# A nanobody against a DUF6894 protein

Let's begin with an aspartate. It sits on a strand of our target, a DUF6894 family protein from Roseomonas elaeocarpi, at a site that mixes charged side chains with greasy isoleucines. Our binder is a nanobody, and a script picks its substitutions. Every structure and every verdict on binding here comes from computation, with no experiment behind it.

Here is the target: MPLYYFDTIAGSGLIRDAIGMDYPDDGTARREAIAALPNIAADELPDGDLRIFSVIVRNDKERAIFIADLTLTGRWLR

And here is the starting nanobody: QVQLVESGGGLVQAGDSLRVSCAGSGFDFEDYVLGWFRQAPGKEREFVASILLANFTEYADSVRGRFTISRDNAESMMYLQMNSLKPEDTAVYYCAAGEYTAGPGTKPSDFDYWGQGTQVTVSS

Predicted complex (target, then binder):
Amino acid sequence: MPLYYFDTIAGSGLIRDAIGMDYPDDGTARREAIAALPNIAADELPDGDLRIFSVIVRNDKERAIFIADLTLTGRWLR
Amino acid sequence: QVQLVESGGGLVQAGDSLRVSCAGSGFDFEDYVLGWFRQAPGKEREFVASILLANFTEYADSVRGRFTISRDNAESMMYLQMNSLKPEDTAVYYCAAGEYTAGPGTKPSDFDYWGQGTQVTVSS
């Protein structure tokens, strides 16, 4: 199975994945990146109205092939 | 063919603001890490600012709080807004693009493509 790397971007900055994980194909790696975003957001839960959390998937040639963003926005209604 | 073309340089007074632009063509702008570097006469090219695929930004300490990097992927444009300019900011400003492979893109070796530069001169 090909090796994939999952770099994360959150309020704490960029964290490069130096270890990686084996998945059967790019589509599976994509799904795993999307699935990881809620956990990243939960760990970084912002005090502000706008937060963006991202995962970048790199393949075994270390080329970025996919990025997913999760955006939290909020506003006062009263 | 990958091309990067800077514009918006000029002569300004200390304390003024100036916005320089970088137009990209021949590649998918959204897939690249983008950066600004500058070079004063007799000095090495130095990092100014970078912006990653997820719009994560990094700045040199000497410009943090005064300069703002941004990108418009739909128009293939990158910008550097320079406020509170100082004579020490006088340099040729270069835009750069590189594949995302490691970290925030703060070294010239992180970038594959470079523009020809635009001169910014700040008089006291």
């Amino acid at each position: 199975m090909p090796l994939y790397y999952f770099d994360t971007i959150a309020g704490s900055g960029l964290i490069r994945d130096a270890i990686g994980m084996d998945y059967p194909d790019d589509g599976t790696a994509r799904r795993e990146a999307i699935a990881a975003l809620p956990n990243i957001a939960a760990d970084e839960l912002p005090d502000g109205d706008l937060r963006i959390f991202s995962v970048i998937v790199r393949n075994d040639k270390e080329r970025a092939i996919f990025i997913a963003d999760l955006t939290l926005t909020g506003r006062w209604l009263r | 063919q990958v091309q990067l073309v800077e514009s918006g340089g000029g002569l300004v007074q200390a304390g003024d603001s100036l916005r320089v632009s970088c137009a990209g063509s021949g590649f998918d702008f959204e897939d690249y890490v983008l950066g600004w570097f500058r070079q004063a006469p007799g000095k090495e090219r130095e990092f100014v600012a970078s912006i990653l695929l997820a719009n994560f930004t990094e700045y040199a300490d000497s410009v943090r709080g005064r300069f703002t990097i941004s990108r418009d992927n739909a128009e293939s444009m990158m910008y550097l807004q320079m406020n509170s300019l100082k004579p020490e900011d006088t340099a040729v400003y270069y835009c750069a693009a590189g594949e995302y492979t490691a970290g925030p893109g703060t070294k010239p070796s992180d970038f594959d493509y470079w523009g020809q530069g635009t001169q910014v001169t700040v008089s006291s």

We number sequentially along each chain, without an antibody numbering scheme. Our aspartate is the target's Asp7. The binder's Tyr100, in CDR3, hydrogen-bonds to it and lies against the target's Ile56, Arg58 and Ala64, while neighboring Glu99 forms a salt bridge with target Arg63. In CDR2, the binder's Leu53 meets target Ile56, and its Phe56 meets target Ile9 and Gly13.

## CDR2 and the target's isoleucines

Our first step is L53V, and there is reason to expect that it makes binding much weaker. The binder's Leu53 rests against target Ile56, whereas with valine the model finds no convincing placement for the nanobody. Valine is hydrophobic too, but one carbon shorter, so reach probably matters here. We keep the starting design.

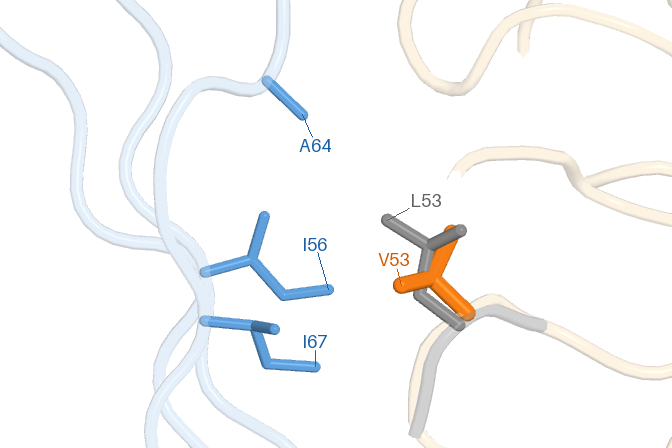
L53V laid onto the earlier pose near target Ile56, Ala64 and Ile67, with the old side chain gray, the new one orange and target residues blue. The close-ups each come from a single predicted structure, whose polar contacts are dashed; some don't hold up in repeat predictions, and the text doesn't count them.

Next come L53W, A54Y and F56W together. Think of them as a large predicted downgrade to binding. Leucine and phenylalanine supply CDR2's hydrophobic contacts, and the alanine just grazes target Ile9, Ser54, Ile67 and Asp69. With all three enlarged, no reliable arrangement emerges. Crowding is plausible, though we cannot blame any one ring, and we discard the set.

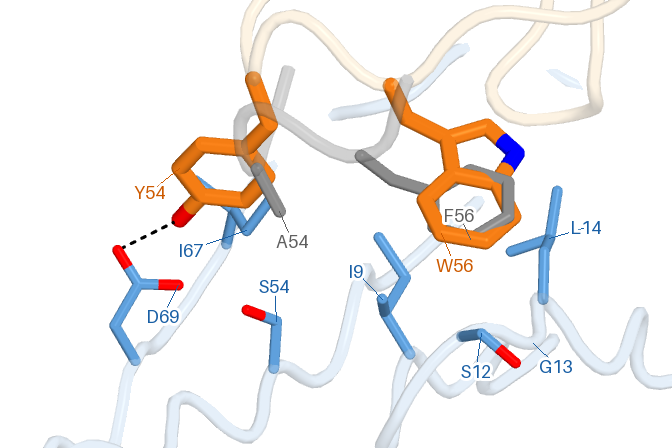
A54Y and F56W near target Ile9, Gly13, Leu14, Ser54, Ile67 and Asp69.

## The loops around target Leu14 and Arg63

Now take F56Y with A102G, a pair expected to strengthen the complex. The binder's Tyr56 keeps phenylalanine's contacts with target Ile9 and Gly13 and adds Leu14. In CDR3, Ala102 only brushes target Arg16, while glycine comes lightly against Asp7, Leu14 and Arg58 as well, perhaps because losing the methyl lets the loop settle closer. Binder Tyr100 loses its contact with target Ala64. We cannot divide the credit, and both substitutions enter the best design so far.

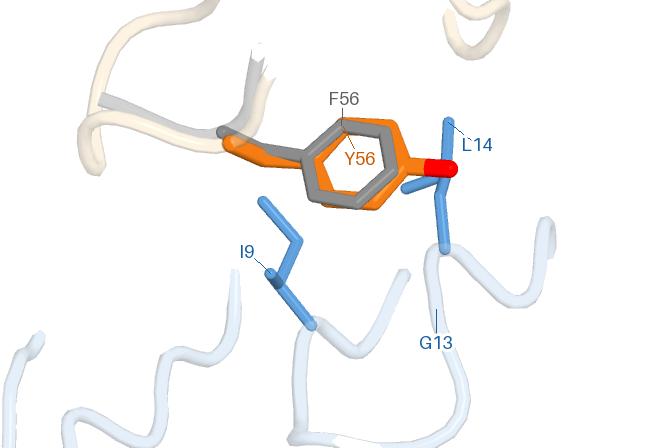
F56Y beside target Ile9, Gly13 and Leu14.

The following step combines V33T, E99W and K107E, which presumably make the binder superior to the best design so far. By this stage the binder's Glu99 has no steady contact, despite its original salt bridge. Tryptophan lies against target Arg63 and hydrogen-bonds to the backbone of Ala64, and binder Tyr100 regains Ala64 too.

A broad indole ring suits an arginine side chain and brings its own hydrogen-bond donor. Binder positions 33 and 107 have no steady target contact before or after, so tryptophan is the likeliest contributor, though it is never tested alone. All three carry forward.

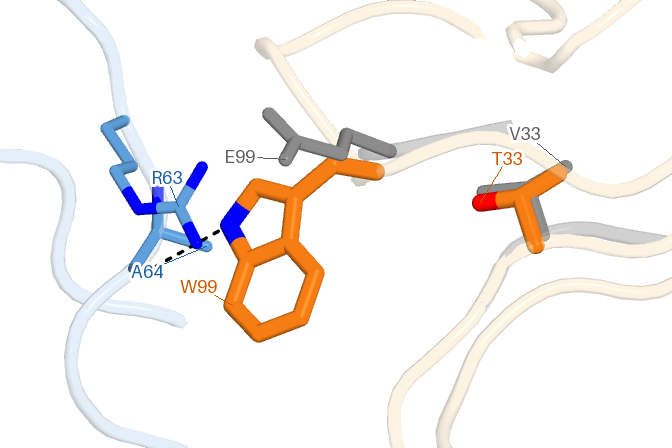
E99W and V33T, with target Arg63 and Ala64.

Y56F, when placed in this design, leaves predicted binding about where it was. Phenylalanine keeps target Ile9, Gly13 and Leu14, giving up only the contact tyrosine now makes with Ser12. That suggests the ring does the work and the hydroxyl adds little. Tyrosine stays.

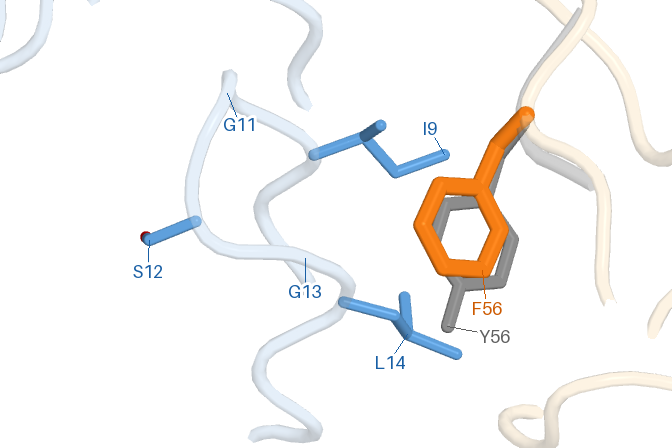
Y56F beside target Ile9, Ser12, Gly13 and Leu14.

## Around target Ile56 and Ile67

Now consider L53I. There is reason to expect that it makes binding stronger. Both leucine and isoleucine contact target Ile56 and Ile67 here, but other binder residues gain: Ala54 settles against target Ile9, Asn55 against target Ile52, and Tyr100 forms a backbone-to-backbone hydrogen bond with target Ala64.

The two side chains are isomers, so shape seems to be seating the nanobody better. Branching near the backbone cannot be the whole answer, because valine has that too and lacks only the length. Ile53 joins the best design so far.

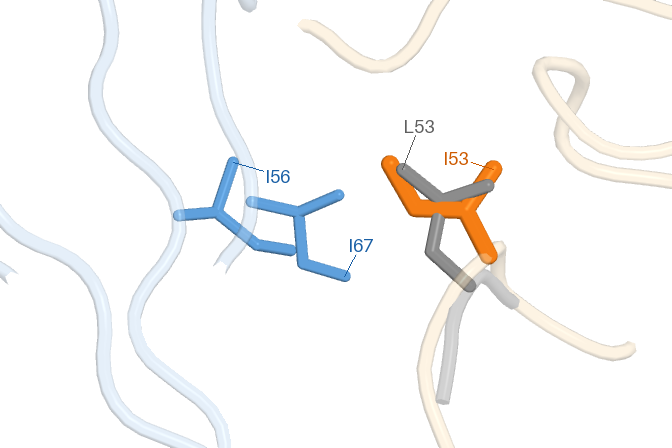
L53I against target Ile56 and Ile67.

Then we have I53G with Y56F. Think of this pair as a severe downgrade to modelled binding. The model can no longer dock the nanobody with confidence. Since Y56F alone was about neutral, suspicion falls on glycine, which removes the side chain touching target Ile56 and Ile67 and may loosen CDR2. Neither is kept.

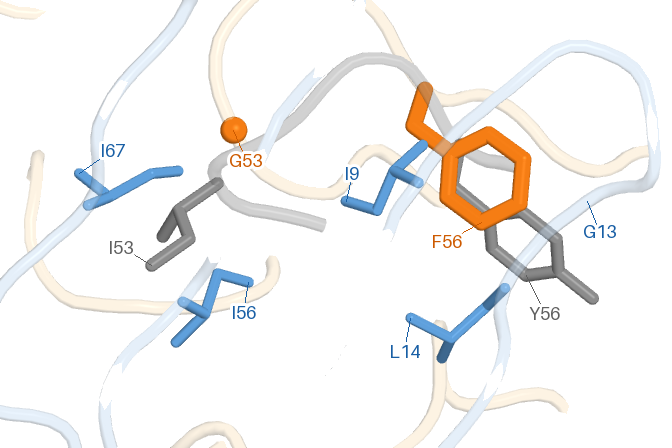
Y56F and I53G near target Ile9, Gly13, Leu14, Ile56 and Ile67.

## Along CDR3 and back to CDR2

G105F with P108E is expected to leave the complex essentially unchanged. Neither binder position makes steady contact with the target, before or after. The added ring and charge apparently have nothing to engage, and we carry on without them.

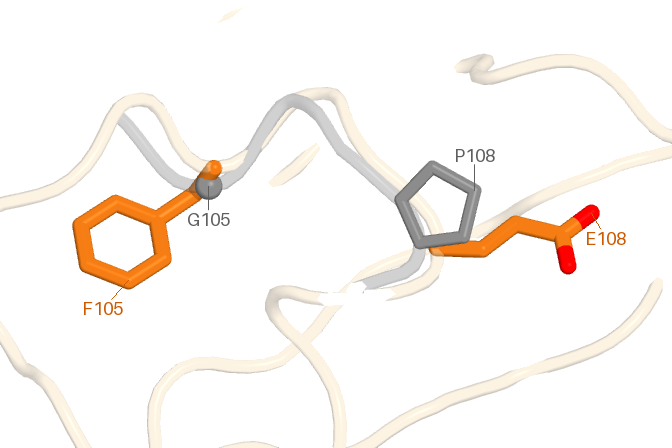
G105F and P108E, with no target residue close enough to be drawn.

The trio A54L, T101K and G102W presumably makes the binder far inferior to the best design so far. In that design, binder Ala54 touches target Ile9, Thr101 skims Arg16, Arg58 and Glu62, and the backbone of Gly102 hydrogen-bonds to Arg16. The variant has no dependable binding geometry. Added bulk could obstruct these close approaches, and lysine brings positive charge near arginines, but we cannot separate the effects. We drop all three.

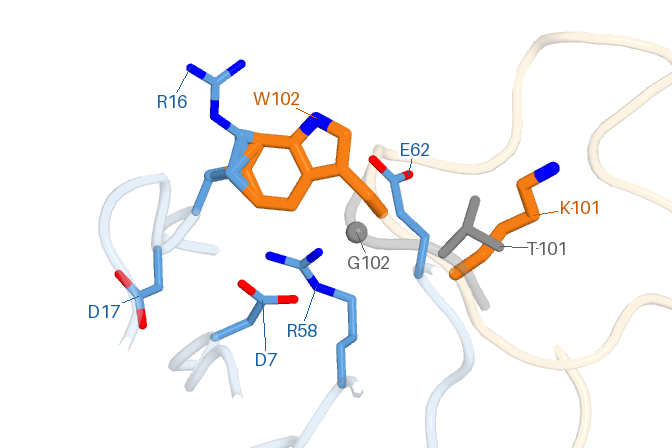
G102W and T101K near target Asp7, Arg16, Arg58 and Glu62.

Y56N, Y100R and G102T together shift predicted binding sharply for the worse. The model cannot settle on a complex. We lose the binder's ring against target Ile9, Gly13 and Leu14, its ring at Asp7, and its glycine beside Arg16. Arginine might pair with Asp7, but it would also sit near target Arg58. Any of these changes could be responsible, and none is retained.

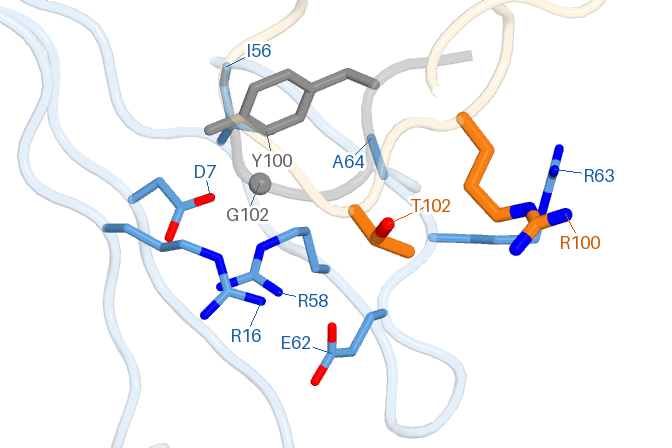
Y100R and G102T laid onto the earlier pose near target Asp7, Arg16, Ile56 and Arg58.

For I53R with P104A, there is reason to expect much weaker binding. The binder's Ile53 contacts target Ile56 and Ile67, and its Pro104 contacts Leu14; after the substitutions, the nanobody's position is uncertain. A charged group is a poor partner for isoleucines, and removing proline may relax CDR3. Either could matter, and we keep the existing residues.

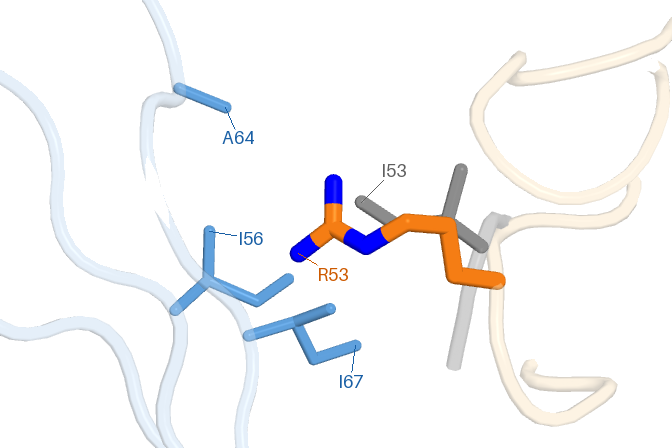
I53R laid onto the earlier pose near target Ile56, Ala64 and Ile67.

Now L52I, alone. Think of it as a predicted downgrade to binding. The binder's Leu52 only grazes target Ile9 and Leu14, while isoleucine presses against Leu14, and binder Thr101 gains a backbone hydrogen bond to target Arg16. However, binder Ala54 loses target Ile9, and both Trp99 and Tyr100 lose their hydrogen bonds to target Ala64. The closer local contact seems to shift the whole nanobody at a net cost, so leucine stays.

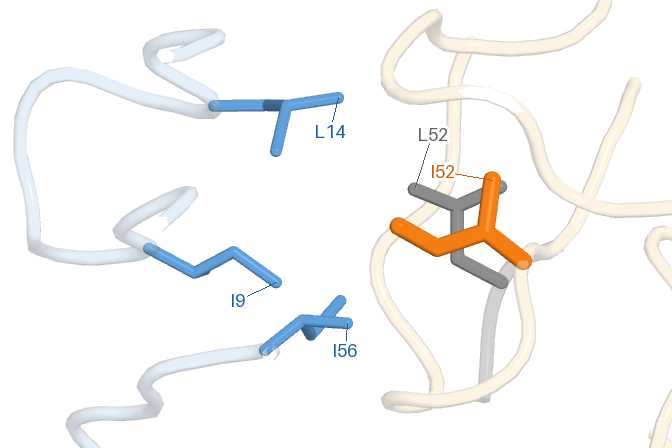
L52I beside target Ile9, Leu14 and Ile56.

## Around target Asp7 and Arg16

G102E is expected to weaken the complex greatly. The binder's Gly102 hydrogen-bonds to target Arg16 through its backbone, and with glutamate no credible docking is found. An acid near arginines sounds attractive, but target Asp7 is close as well, and there may simply be too little room. We keep glycine.

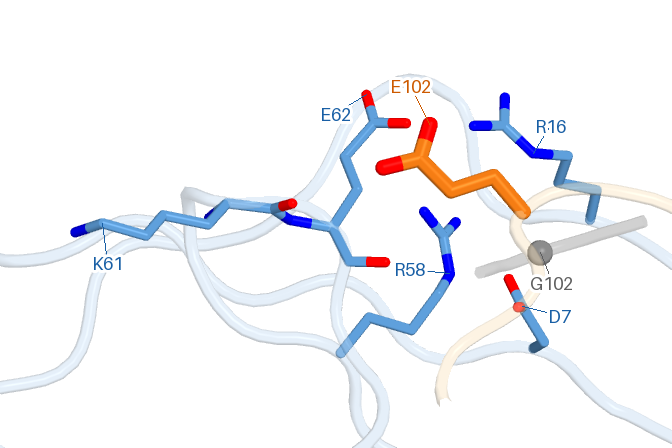
G102E laid onto the earlier pose near target Asp7, Arg16, Arg58 and Glu62.

The shorter acid, G102D, presumably also leaves the binder far inferior to the best design so far. Again the arrangement that offers a backbone hydrogen bond to target Arg16 is not recovered with confidence. Shortening the side chain doesn't help, which fits either a tight space or repulsion from target Asp7. Glycine remains.

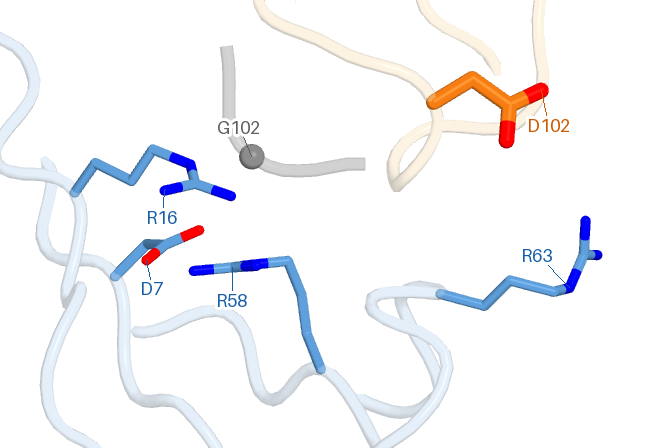
G102D laid onto the earlier pose near target Asp7, Arg16, Arg58 and Arg63.

I53L with Y100A shifts modelled binding very unfavorably. The nanobody has no well-defined placement. Leucine supported a complex earlier, if less well than isoleucine, so alanine is the stronger suspect. It removes the binder's hydroxyl at target Asp7 and the ring lying against Ile56 and Arg58. We set both aside.

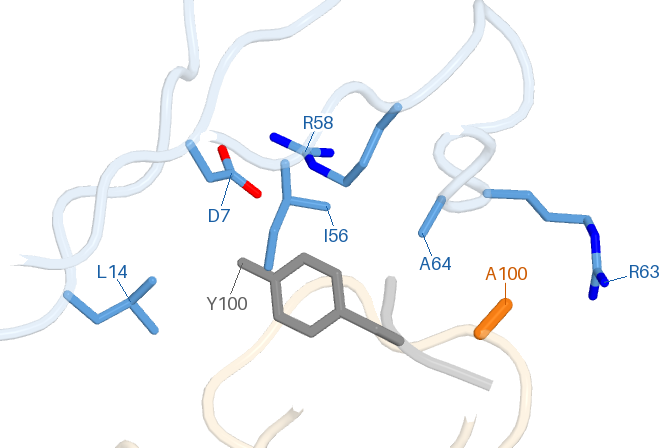
Y100A laid onto the earlier pose near target Asp7, Ile56, Arg58 and Ala64.

With L52I and G102N, there is reason to expect far weaker binding. The light touch on target Leu14 and the backbone bond to Arg16 give way to a complex the model cannot resolve. L52I alone was harmful but still docked, so asparagine probably adds damage. Because it is uncharged, this hints that size or backbone freedom matters at binder position 102. Neither carries forward.

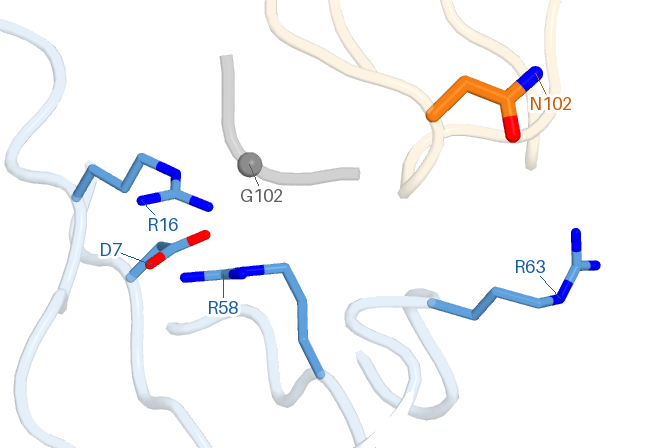
G102N laid onto the earlier pose near target Asp7, Arg16, Arg58 and Arg63.

Next are A54G, Y56F and G102Y. Think of them as a major downgrade to predicted binding. No trustworthy geometry appears. Y56F was tolerated alone, which points toward the other two: glycine removes the methyl touching target Ile9, and tyrosine puts a large ring where the binder's backbone approaches target Arg16. We take none of them.

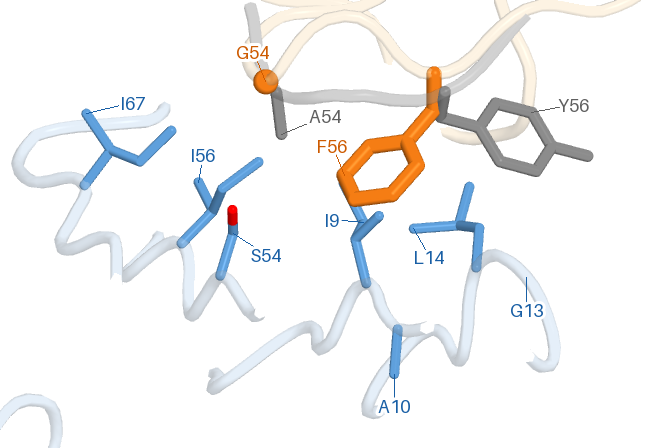
Y56F and A54G laid onto the earlier pose near target Ile9, Gly13, Leu14 and Ser54.

## The aromatic pair at target Ala64

W99Y with Y100W swaps the binder's neighboring rings, and is expected to weaken the complex substantially. Tyr99 still lies against target Arg63 but lacks tryptophan's hydrogen bond to Ala64. Trp100 touches target Asp7, Leu14, Ile56 and Arg58, yet loses the hydrogen bond to Asp7 and its hold on Ala64.

Elsewhere, binder Ile53 loses target Ile67, Asn55 loses target Ile52, and the backbone bond to target Arg16 passes from Gly102 to Thr101. Aromatic character alone seems insufficient; the rings probably need their hydrogen-bonding groups in particular places. We reject the swap.

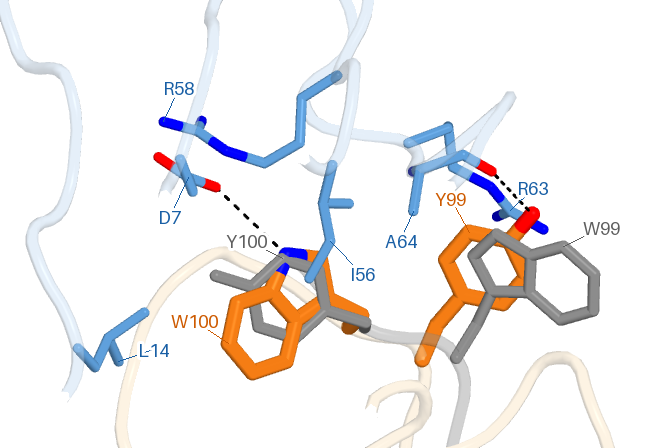
Y100W and W99Y near target Asp7, Leu14, Ile56, Arg58, Arg63 and Ala64.

## What this target asks of a binder

The best design overall carries V33T, L53I, F56Y, E99W, A102G and K107E. It is predicted to bind far better than the starting nanobody, and its modelled interface is moderately confident.

Here is its sequence: QVQLVESGGGLVQAGDSLRVSCAGSGFDFEDYTLGWFRQAPGKEREFVASILIANYTEYADSVRGRFTISRDNAESMMYLQMNSLKPEDTAVYYCAAGWYTGGPGTEPSDFDYWGQGTQVTVSS

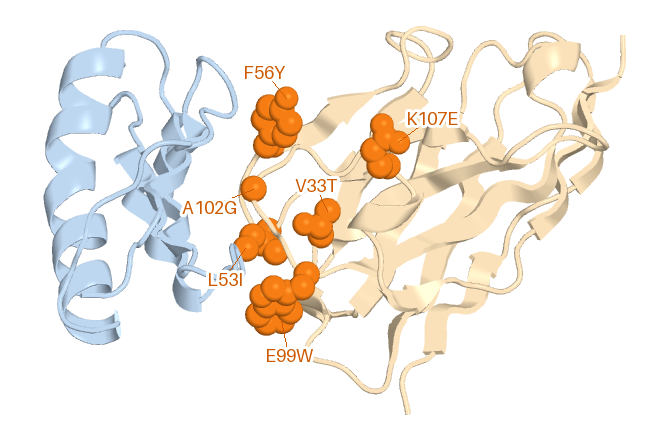
The final complex, with the target pale blue, the binder pale orange and side chains that differ from the start as orange spheres.

In CDR2, the predictions favor isoleucine at binder position 53 against target Ile56 and Ile67, with leucine second and valine apparently too short. They favor keeping Leu52, and tyrosine or phenylalanine at position 56 against target Ile9, Gly13 and Leu14. The binder's Ala54 and Asn55 add contacts with target Ile9 and Ile52.

In CDR3, they favor Trp99 along target Arg63 and Tyr100 at target Asp7, both hydrogen-bonded to the target's Ala64 backbone. Position 102 appears to need something tiny, with glycine offering its backbone to target Arg16, while binder Pro104 rests against target Leu14.

The predictions argue against swapping the CDR3 rings, shortening the side chain at binder position 53, or putting anything larger than alanine at 102, even an acid near the target's arginines. What they favor is snug hydrophobic packing from CDR2 and well-placed aromatic hydrogen bonds from CDR3, with room for the backbone to come close.